Changing a nanobody one step at a time against a DUF1659 domain-containing protein

The target is a DUF1659 domain-containing protein from Veillonellaceae, and the binder is a nanobody of 116 residues.

Target sequence: MKGGDRMRTQQVSAKMKVIMNRDGKSRTFTMSKLRSGAEAANVYTAAKAVSALQKGDLAAVHMVVDTKIEA

Starting nanobody: QVQLVESGGGLVQPGGRLRLSCAASGFTSSIFLMQWYRQSPGTERELVAAILIDFGFTDYGDSVKGRFTISRDNAKTTVYLEMNSLKPEDTATYYCSAWASSREYWGRGTQVTVSS

The predicted pose of the binder on its target:
């Protein structure tokens, strides 16, 4: 008999959203292809670099994770 | 130990091109972000390009966008800055930096001079 009642999750993809204030407006930059298991500190450091290059004030950083649920 | 070594700077005429290299060695943790900065005498240091290893993403400062390209050699942890259509205002010391293990490391810089 197969042991089959455990649910599994698999991270399919992830994105980083960088939200910044520039020229009095909120701007969002989205970067796809975030590696599985990316550490929050590294994601934040990357977001700071993006905001500096865009001459914006970093307002928020989001990690958006797509997770598949399967049996 | 940990080193970042820039090379490829020099004297070039306006409209010319140069390719800078930044060779990383001695790192025990993965580098996740590498950047090029530049600084002219009497000015603040300016971030000109970044490459995010985990994302495969590159971005540029407005003053160099369309003229400079950052890239890497994954096998050797070397980062390049291809500089085209150079202008006198691009004259600066160019520095490479790398982030690994929540720490930023810096090279000693390479001089780029754009002049007739």
């Amino acid at each position: 008999m197969k042991g089959g009642d455990r649910m599994r999750t698999q991270q399919v993809s992830a994105k980083m959203k960088v939200i910044m204030n520039r020229d009095g407006k909120s701007r969002t930059f989205t970067m796809s292809k975030l590696r599985s298991g990316a550490e929050a500190a590294n994601v934040y450091t990357a977001a700071k670099a993006v905001s500096a290059l865009q001459k914006g004030d970093l307002a928020a950083v989001h990690m958006v994770v797509d997770t598949k649920i399967e049996a | 130990q940990v080193q970042l070594v820039e090379s490829g700077g020099g004297l070039v005429q306006p409209g010319g091109r140069l390719r800078l290299s930044c060779a990383a060695s001695g790192f025990t943790s993965s580098i996740f972000l590498m950047q090029w900065y530049r600084q002219s005498p009497g000015t603040e240091r300016e971030l000109v390009a970044a490459i995010l290893i985990d994302f495969g993403f590159t971005d540029y400062g407005d003053s160099v966008k369309g003229r400079f390209t950052i890239s890497r050699d994954n096998a050797k942890t070397t980062v390049y800055l291809e500089m085209n259509s150079l202008k006198p205002e691009d004259t600066a010391t160019y520095y490479c930096s790398a982030w690994a293990s929540s720490r930023e490391y810096w090279g000693r810089g390479t001089q780029v001079t754009v002049s007739s």

The structures here are computed models, and every change in binding is a prediction, not a measurement. Residues are numbered sequentially along each chain.

The first step makes the mutation Phe32Thr in the nanobody's first CDR loop. In the starting design, which serves as the first reference, Phe32 lies against the target's Asn42 and Thr45. Predicted binding is reduced, and the reference stays as it was. The model cannot settle on a placement for Thr32. A likely reason is that threonine, small and partly polar, gives up most of the surface the aromatic ring offered.

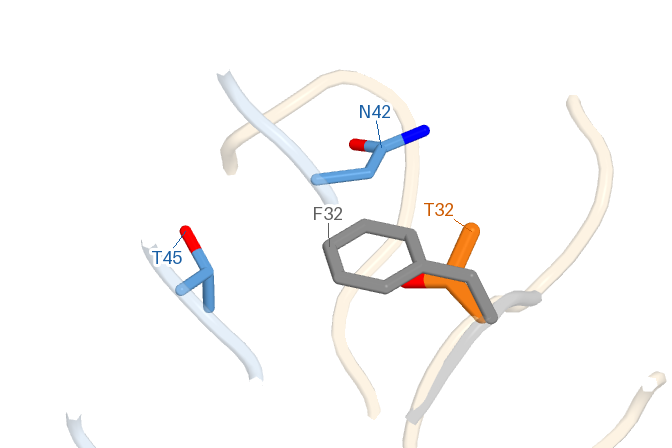
Phe32Thr beside the target's Asn42 and Thr45, with the old side chain in gray, the new one in orange and the target's residues in blue. These views use one predicted model apiece and draw its polar contacts as dashes; only those that persist from model to model count as bonds in the text.

The second step returns to the same position with Phe32Val, again replacing the ring that rests on the target's Asn42 and Thr45. Predicted binding is reduced here too, so Phe32 remains in the reference. Val32 has no reliably modelled position. Valine is hydrophobic but much smaller than phenylalanine, which suggests that greasiness alone does not make up for the missing ring.

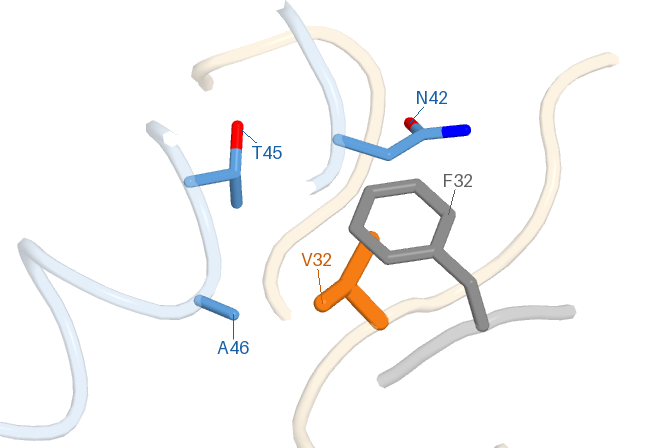
Phe32Val near the target's Asn42, Thr45 and Ala46.

The third step moves to the third CDR loop with Ser101Gly. Ser101 makes no steady contact with the target in the reference. Even so, predicted binding is reduced, and the serine is kept. The variant's pose is uncertain, and the contacts don't explain the result. Glycine does make a backbone more flexible, so a less settled loop is one possibility.

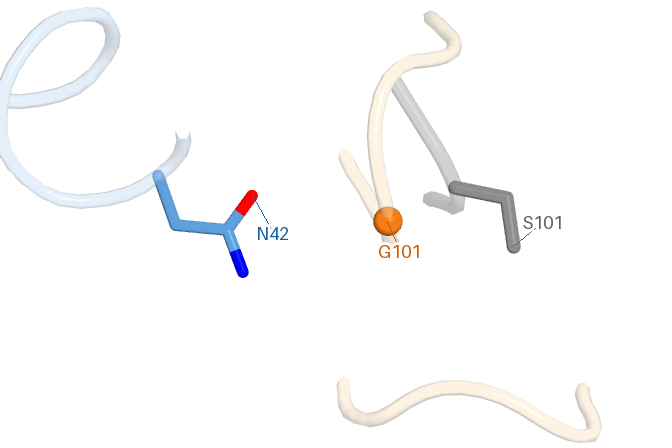
Ser101Gly, drawn with the target's Asn42.

Leu33Ala, back in the first CDR loop, is the fourth step. Leu33 sits against the target's Ala49, a small residue on a helix. The reference again holds, because predicted binding is reduced. Ala33 is not placed with any certainty. Alanine keeps the hydrophobic character but loses most of the side chain's bulk, which probably leaves Ala49 less well covered.

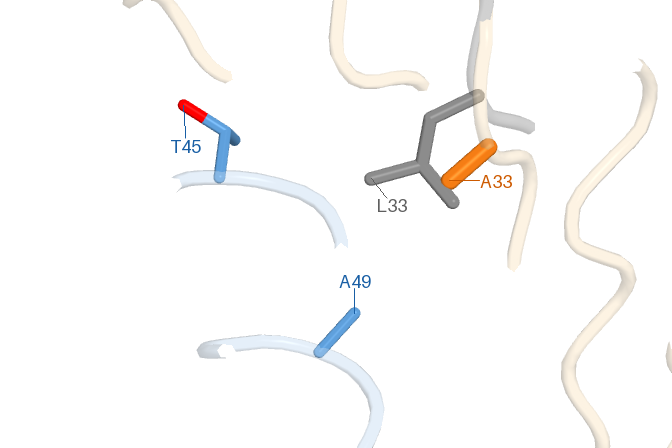
Leu33Ala near the target's Thr45 and Ala49.

The fifth step is Phe32Gln, a third replacement for the ring on the target's Asn42 and Thr45. Predicted binding is reduced, and Phe32 stays. The model offers no trustworthy position for Gln32. Glutamine has reach and can form hydrogen bonds, but it is polar and lacks an aromatic face, a plausible reason for the loss.

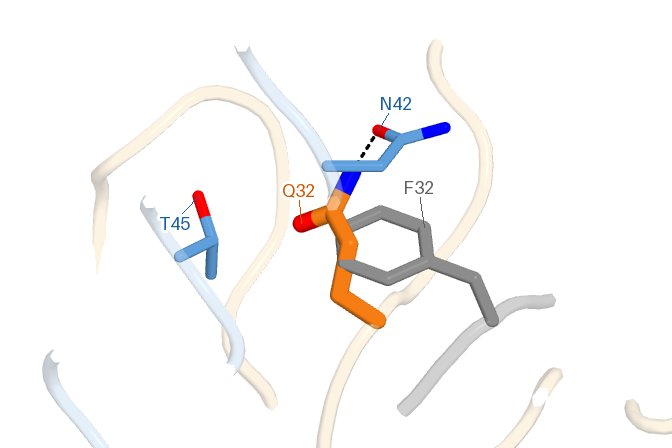
Phe32Gln beside the target's Asn42 and Thr45.

In the sixth step, Trp99Thr alters the third CDR loop, where Trp99 covers the target's Thr45. The mutation leaves predicted binding reduced, and the reference is unchanged. Thr99 has no dependable modelled contacts. The simplest inference is one of size: threonine is far smaller than tryptophan and can bury much less surface.

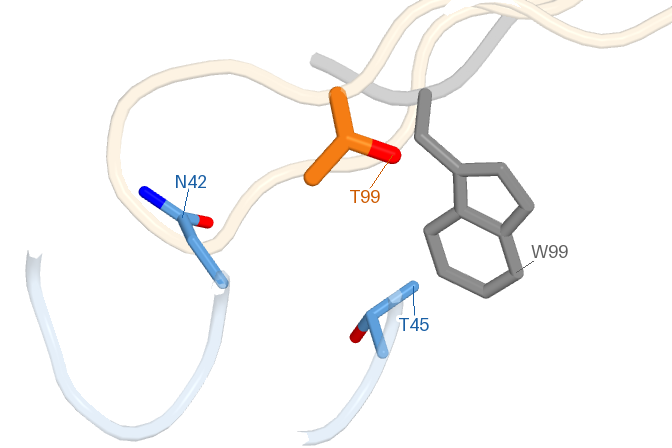
Trp99Thr near the target's Asn42 and Thr45.

The seventh step, Phe57Pro, falls in the second CDR loop. Phe57 rests on the target's Met31, in a strand. Predicted binding is reduced, so the phenylalanine is retained. Where Pro57 would sit is unclear from the model. Proline is smaller and also restricts the backbone, and either property could disturb this contact.

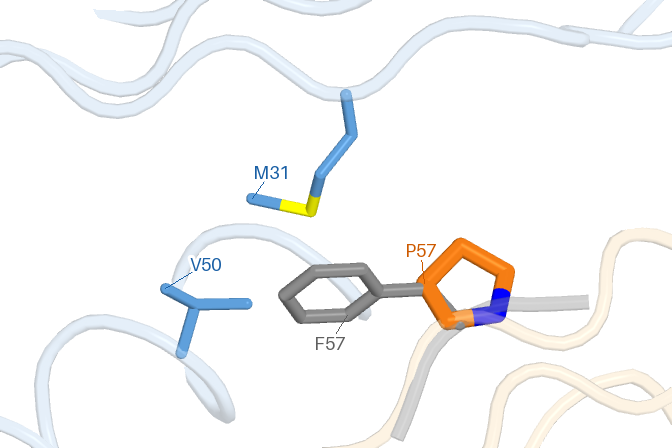
Phe57Pro near the target's Met31 and Val50.

Ala50Val is the eighth step, also in the second CDR loop. Ala50 only grazes the target's Leu53. With valine here, predicted binding is improved, and Val50 is carried forward in a new reference. Val50 now rests firmly against Leu53. Nearby, the binder's Phe55 gains contact with the target's Met31 and Ser32, and its Phe57 reaches the target's own Val50. The modest extra hydrophobic bulk probably fills space that alanine left open.

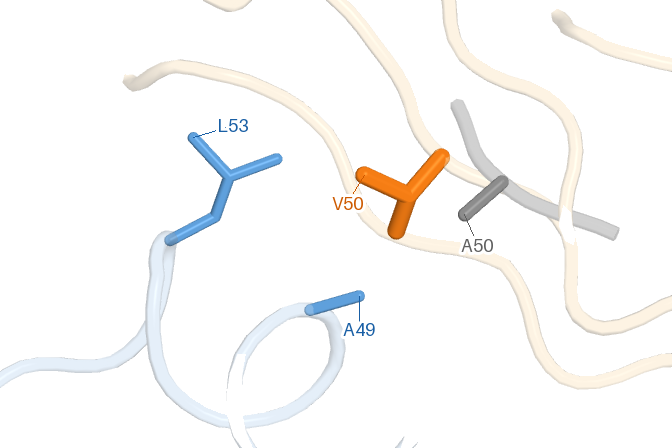
Ala50Val beside the target's Ala49 and Leu53.

The ninth step is Asp59Leu. In the reference, Asp59 lies against the target's Leu53 and hydrogen-bonds to its Gln54. Predicted binding is reduced, and Asp59 stays. Leu59 does touch the target's Val50 and Leu53, but the hydrogen bond to Gln54 is gone. Around it, Leu33 trades Ala49 for Ala46, while Phe55 loses Ser32 and Phe57 loses the target's Val50. It seems the added hydrophobic contact does not repay these losses in this background.

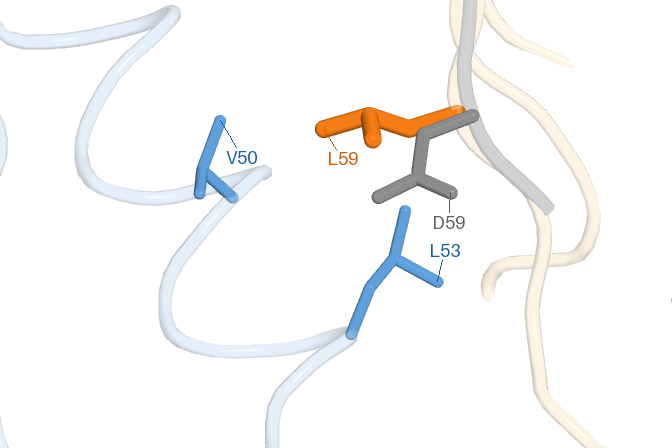
Asp59Leu near the target's Val50 and Leu53.

The tenth step is Ser102Arg in the third CDR loop. Ser102 hydrogen-bonds to the target's Asn42 through both its backbone and its side chain. Predicted binding is essentially unchanged, and the reference keeps its serine. Arg102 retains the backbone hydrogen bond and lies against Ala41, but the side-chain hydrogen bond disappears, as does a salt bridge between the binder's Asp62 and the target's Lys55. Gains and losses may roughly cancel.

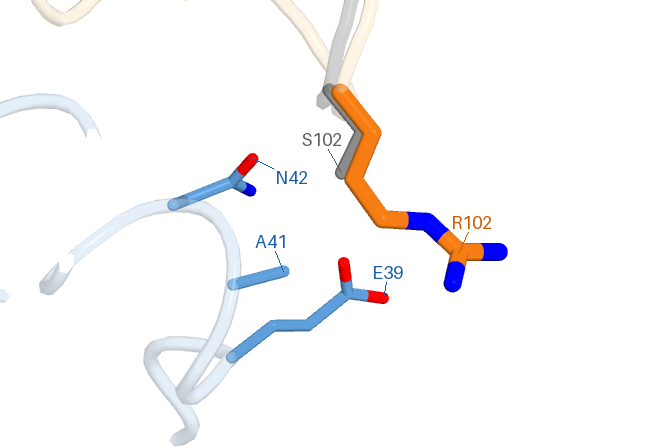
Ser102Arg near the target's Glu39, Ala41 and Asn42.

The eleventh step, Phe55Tyr, adds just one hydroxyl group to a ring in the second CDR loop. Phe55 sits against the target's Met31, Ser32 and Leu34. Predicted binding is reduced, and phenylalanine is kept. The pose of Tyr55 is not well determined. One reading is that the polar hydroxyl is poorly suited to a site bordered by methionine and leucine.

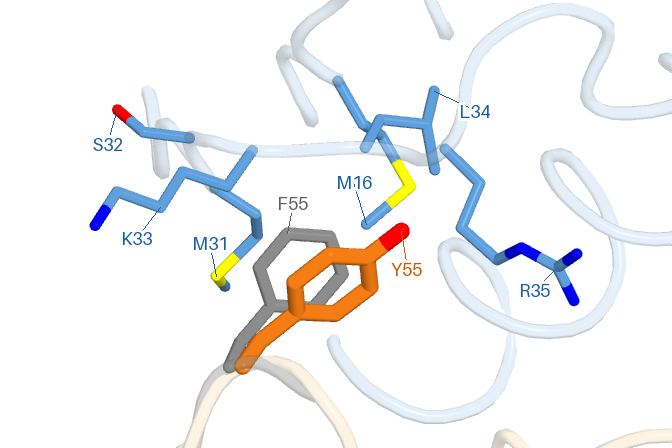
Phe55Tyr among the target's Met16, Met31, Ser32, Lys33, Leu34 and Arg35.

The twelfth step combines two mutations, Asp54Leu and Asp59Leu. Asp54 makes only slight contact with the target's Arg35, while Asp59 touches Leu53 and hydrogen-bonds to Gln54. Together they leave predicted binding improved, and both leucines enter the reference. Leu54 lies against the target's Leu34, Asn42 and Val43, with a backbone-to-backbone hydrogen bond to Arg35. Leu59 touches Val50 and Leu53. Some contacts are lost, including the Asp62 salt bridge with Lys55. Since Asp59Leu alone was unfavorable in the same background, the difference points to Leu54, whose hydrophobic side chain suits Leu34 and Val43.

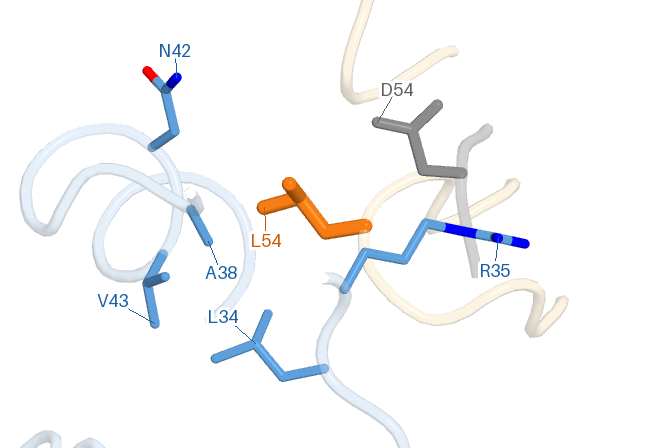
Asp54Leu near the target's Leu34, Arg35, Ala38, Asn42 and Val43, from the variant that also carries Asp59Leu.

The thirteenth step is Phe32Leu, once more replacing the ring over the target's Asn42 and Thr45. Predicted binding is sharply reduced, and Phe32 stays in place. Leu32 has no well-defined pose. Leucine is hydrophobic and fairly large, so the aromatic ring itself appears to matter.

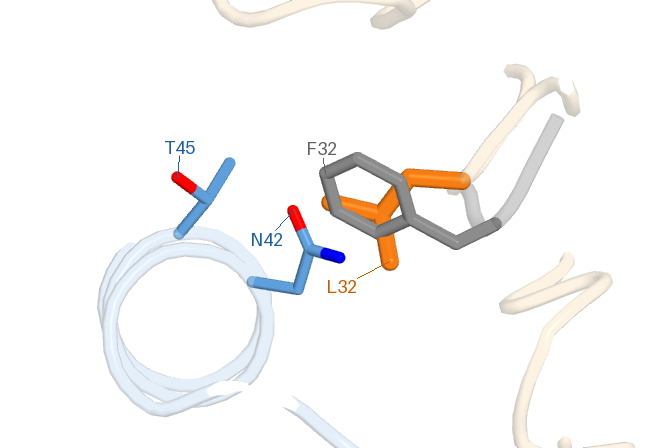
Phe32Leu beside the target's Asn42 and Thr45.

The fourteenth step is Phe57Leu, at the position that rests on the target's Met31. Predicted binding is improved, and Leu57 joins the reference. The new side chain keeps the contact with Met31. Elsewhere, the binder's Glu46 gains a salt bridge with the target's Lys55, while Leu59 lets go of the target's Val50. Leucine is flexible and hydrophobic, a reasonable match for methionine, though the new salt bridge may also contribute.

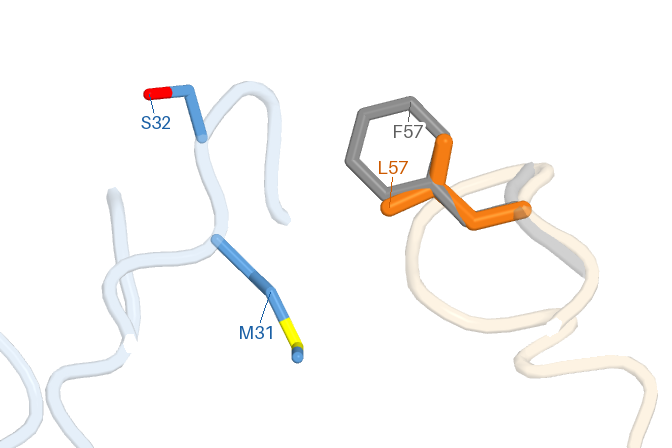
Phe57Leu near the target's Met31 and Ser32.

The fifteenth step, Leu54Glu, puts an acidic residue where Leu54 covers the target's Leu34, Asn42 and Val43 and pairs with the backbone of Arg35. Predicted binding is sharply reduced, so the leucine remains. Glu54 has only faint contact with Arg35 and Asn42, and the Glu46 salt bridge with Lys55 is lost as well. Being near a positively charged arginine apparently does not compensate for removing a hydrophobic side chain.

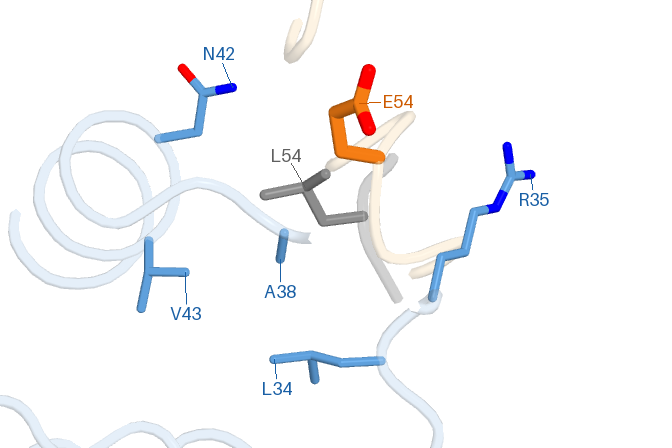
Leu54Glu near the target's Leu34, Arg35, Ala38, Asn42 and Val43.

The sixteenth step pairs Leu54Glu with Leu59Asp. The first replaces the same hydrophobic contact, and the second removes the leucine resting on the target's Leu53. Predicted binding is sharply reduced, and the reference is untouched. Neither new side chain is placed dependably. Two acidic groups replace two hydrophobic ones, but Leu54Glu was already harmful alone, so this step says little about Leu59Asp.

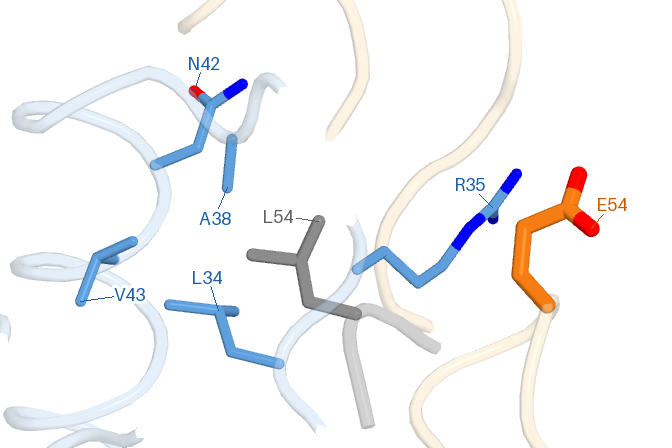
Leu54Glu near the target's Leu34, Arg35, Ala38, Asn42 and Val43, from the variant that also carries Leu59Asp.

The seventeenth step joins Gln35Trp to Phe55Tyr. Gln35 has marginal contact with the target's Ala49, while Phe55 now lies against Met16, Met31 and Leu34. This pair leaves predicted binding sharply reduced, and neither mutation is kept. Both new residues lack a settled pose. Phe55Tyr was unfavorable alone in an earlier background, and the much bulkier Trp35 may add crowding, but their shares can't be separated.

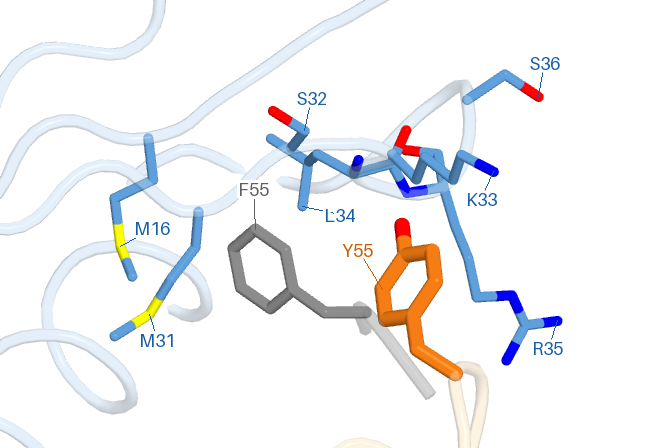
Phe55Tyr among the target's Met16, Met31, Ser32, Lys33, Leu34, Arg35 and Ser36, from the variant that also carries Gln35Trp.

The eighteenth step is Leu54Arg, which places a long, positively charged side chain where Leu54 meets the target's Leu34, Asn42 and Val43. Predicted binding is sharply reduced, and Leu54 stays. The model gives no clear position for Arg54. As with glutamate, a charged group seems a poor replacement for leucine beside Leu34 and Val43.

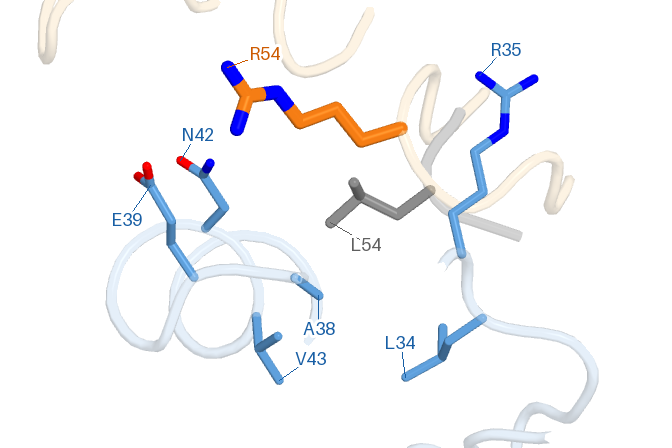
Leu54Arg near the target's Leu34, Arg35, Ala38, Glu39, Asn42 and Val43.

The best design is therefore the reference from the fourteenth step, carrying Ala50Val, Asp54Leu, Phe57Leu and Asp59Leu. Its predicted binding is much improved over the starting nanobody.

Final nanobody: QVQLVESGGGLVQPGGRLRLSCAASGFTSSIFLMQWYRQSPGTERELVAVILILFGLTLYGDSVKGRFTISRDNAKTTVYLEMNSLKPEDTATYYCSAWASSREYWGRGTQVTVSS

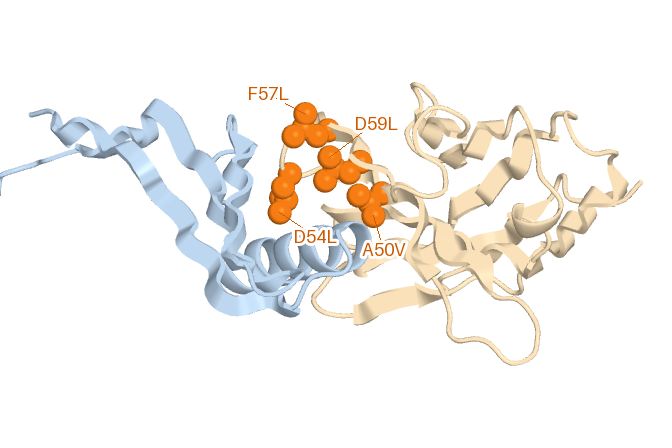
The whole final complex, with the target in pale blue, the binder in pale orange and the side chains that differ from the start as orange spheres.

What the predictions favor for this target is a mostly hydrophobic surface with specific shapes at specific places. Position 32 calls for phenylalanine over the target's Asn42 and Thr45; threonine, valine, glutamine and leucine all fall short. Tryptophan at 99 and leucine at 33 are favored over the much smaller residues tried there. In the second CDR loop, valine at 50 suits the target's Leu53 better than alanine, and leucine at 57 suits Met31 better than phenylalanine or proline. Position 55 favors phenylalanine over tyrosine, beside Met16, Met31 and Leu34.

Leucine at 54 is the clearest lesson about charge: it covers Leu34 and Val43, and both glutamate and arginine are strongly disfavored in its place, even with the target's Arg35 close by. Leucine at 59 is less certain, since it was unfavorable alone and accepted only alongside Leu54. Polar contacts can still help at the edge, where Glu46 is modelled in a salt bridge with Lys55, though no step tests that residue directly. The things to avoid are charge at position 54, trimming the large side chains at 32, 33 and 99, and assuming that a residue without target contacts, such as Ser101, is free to change.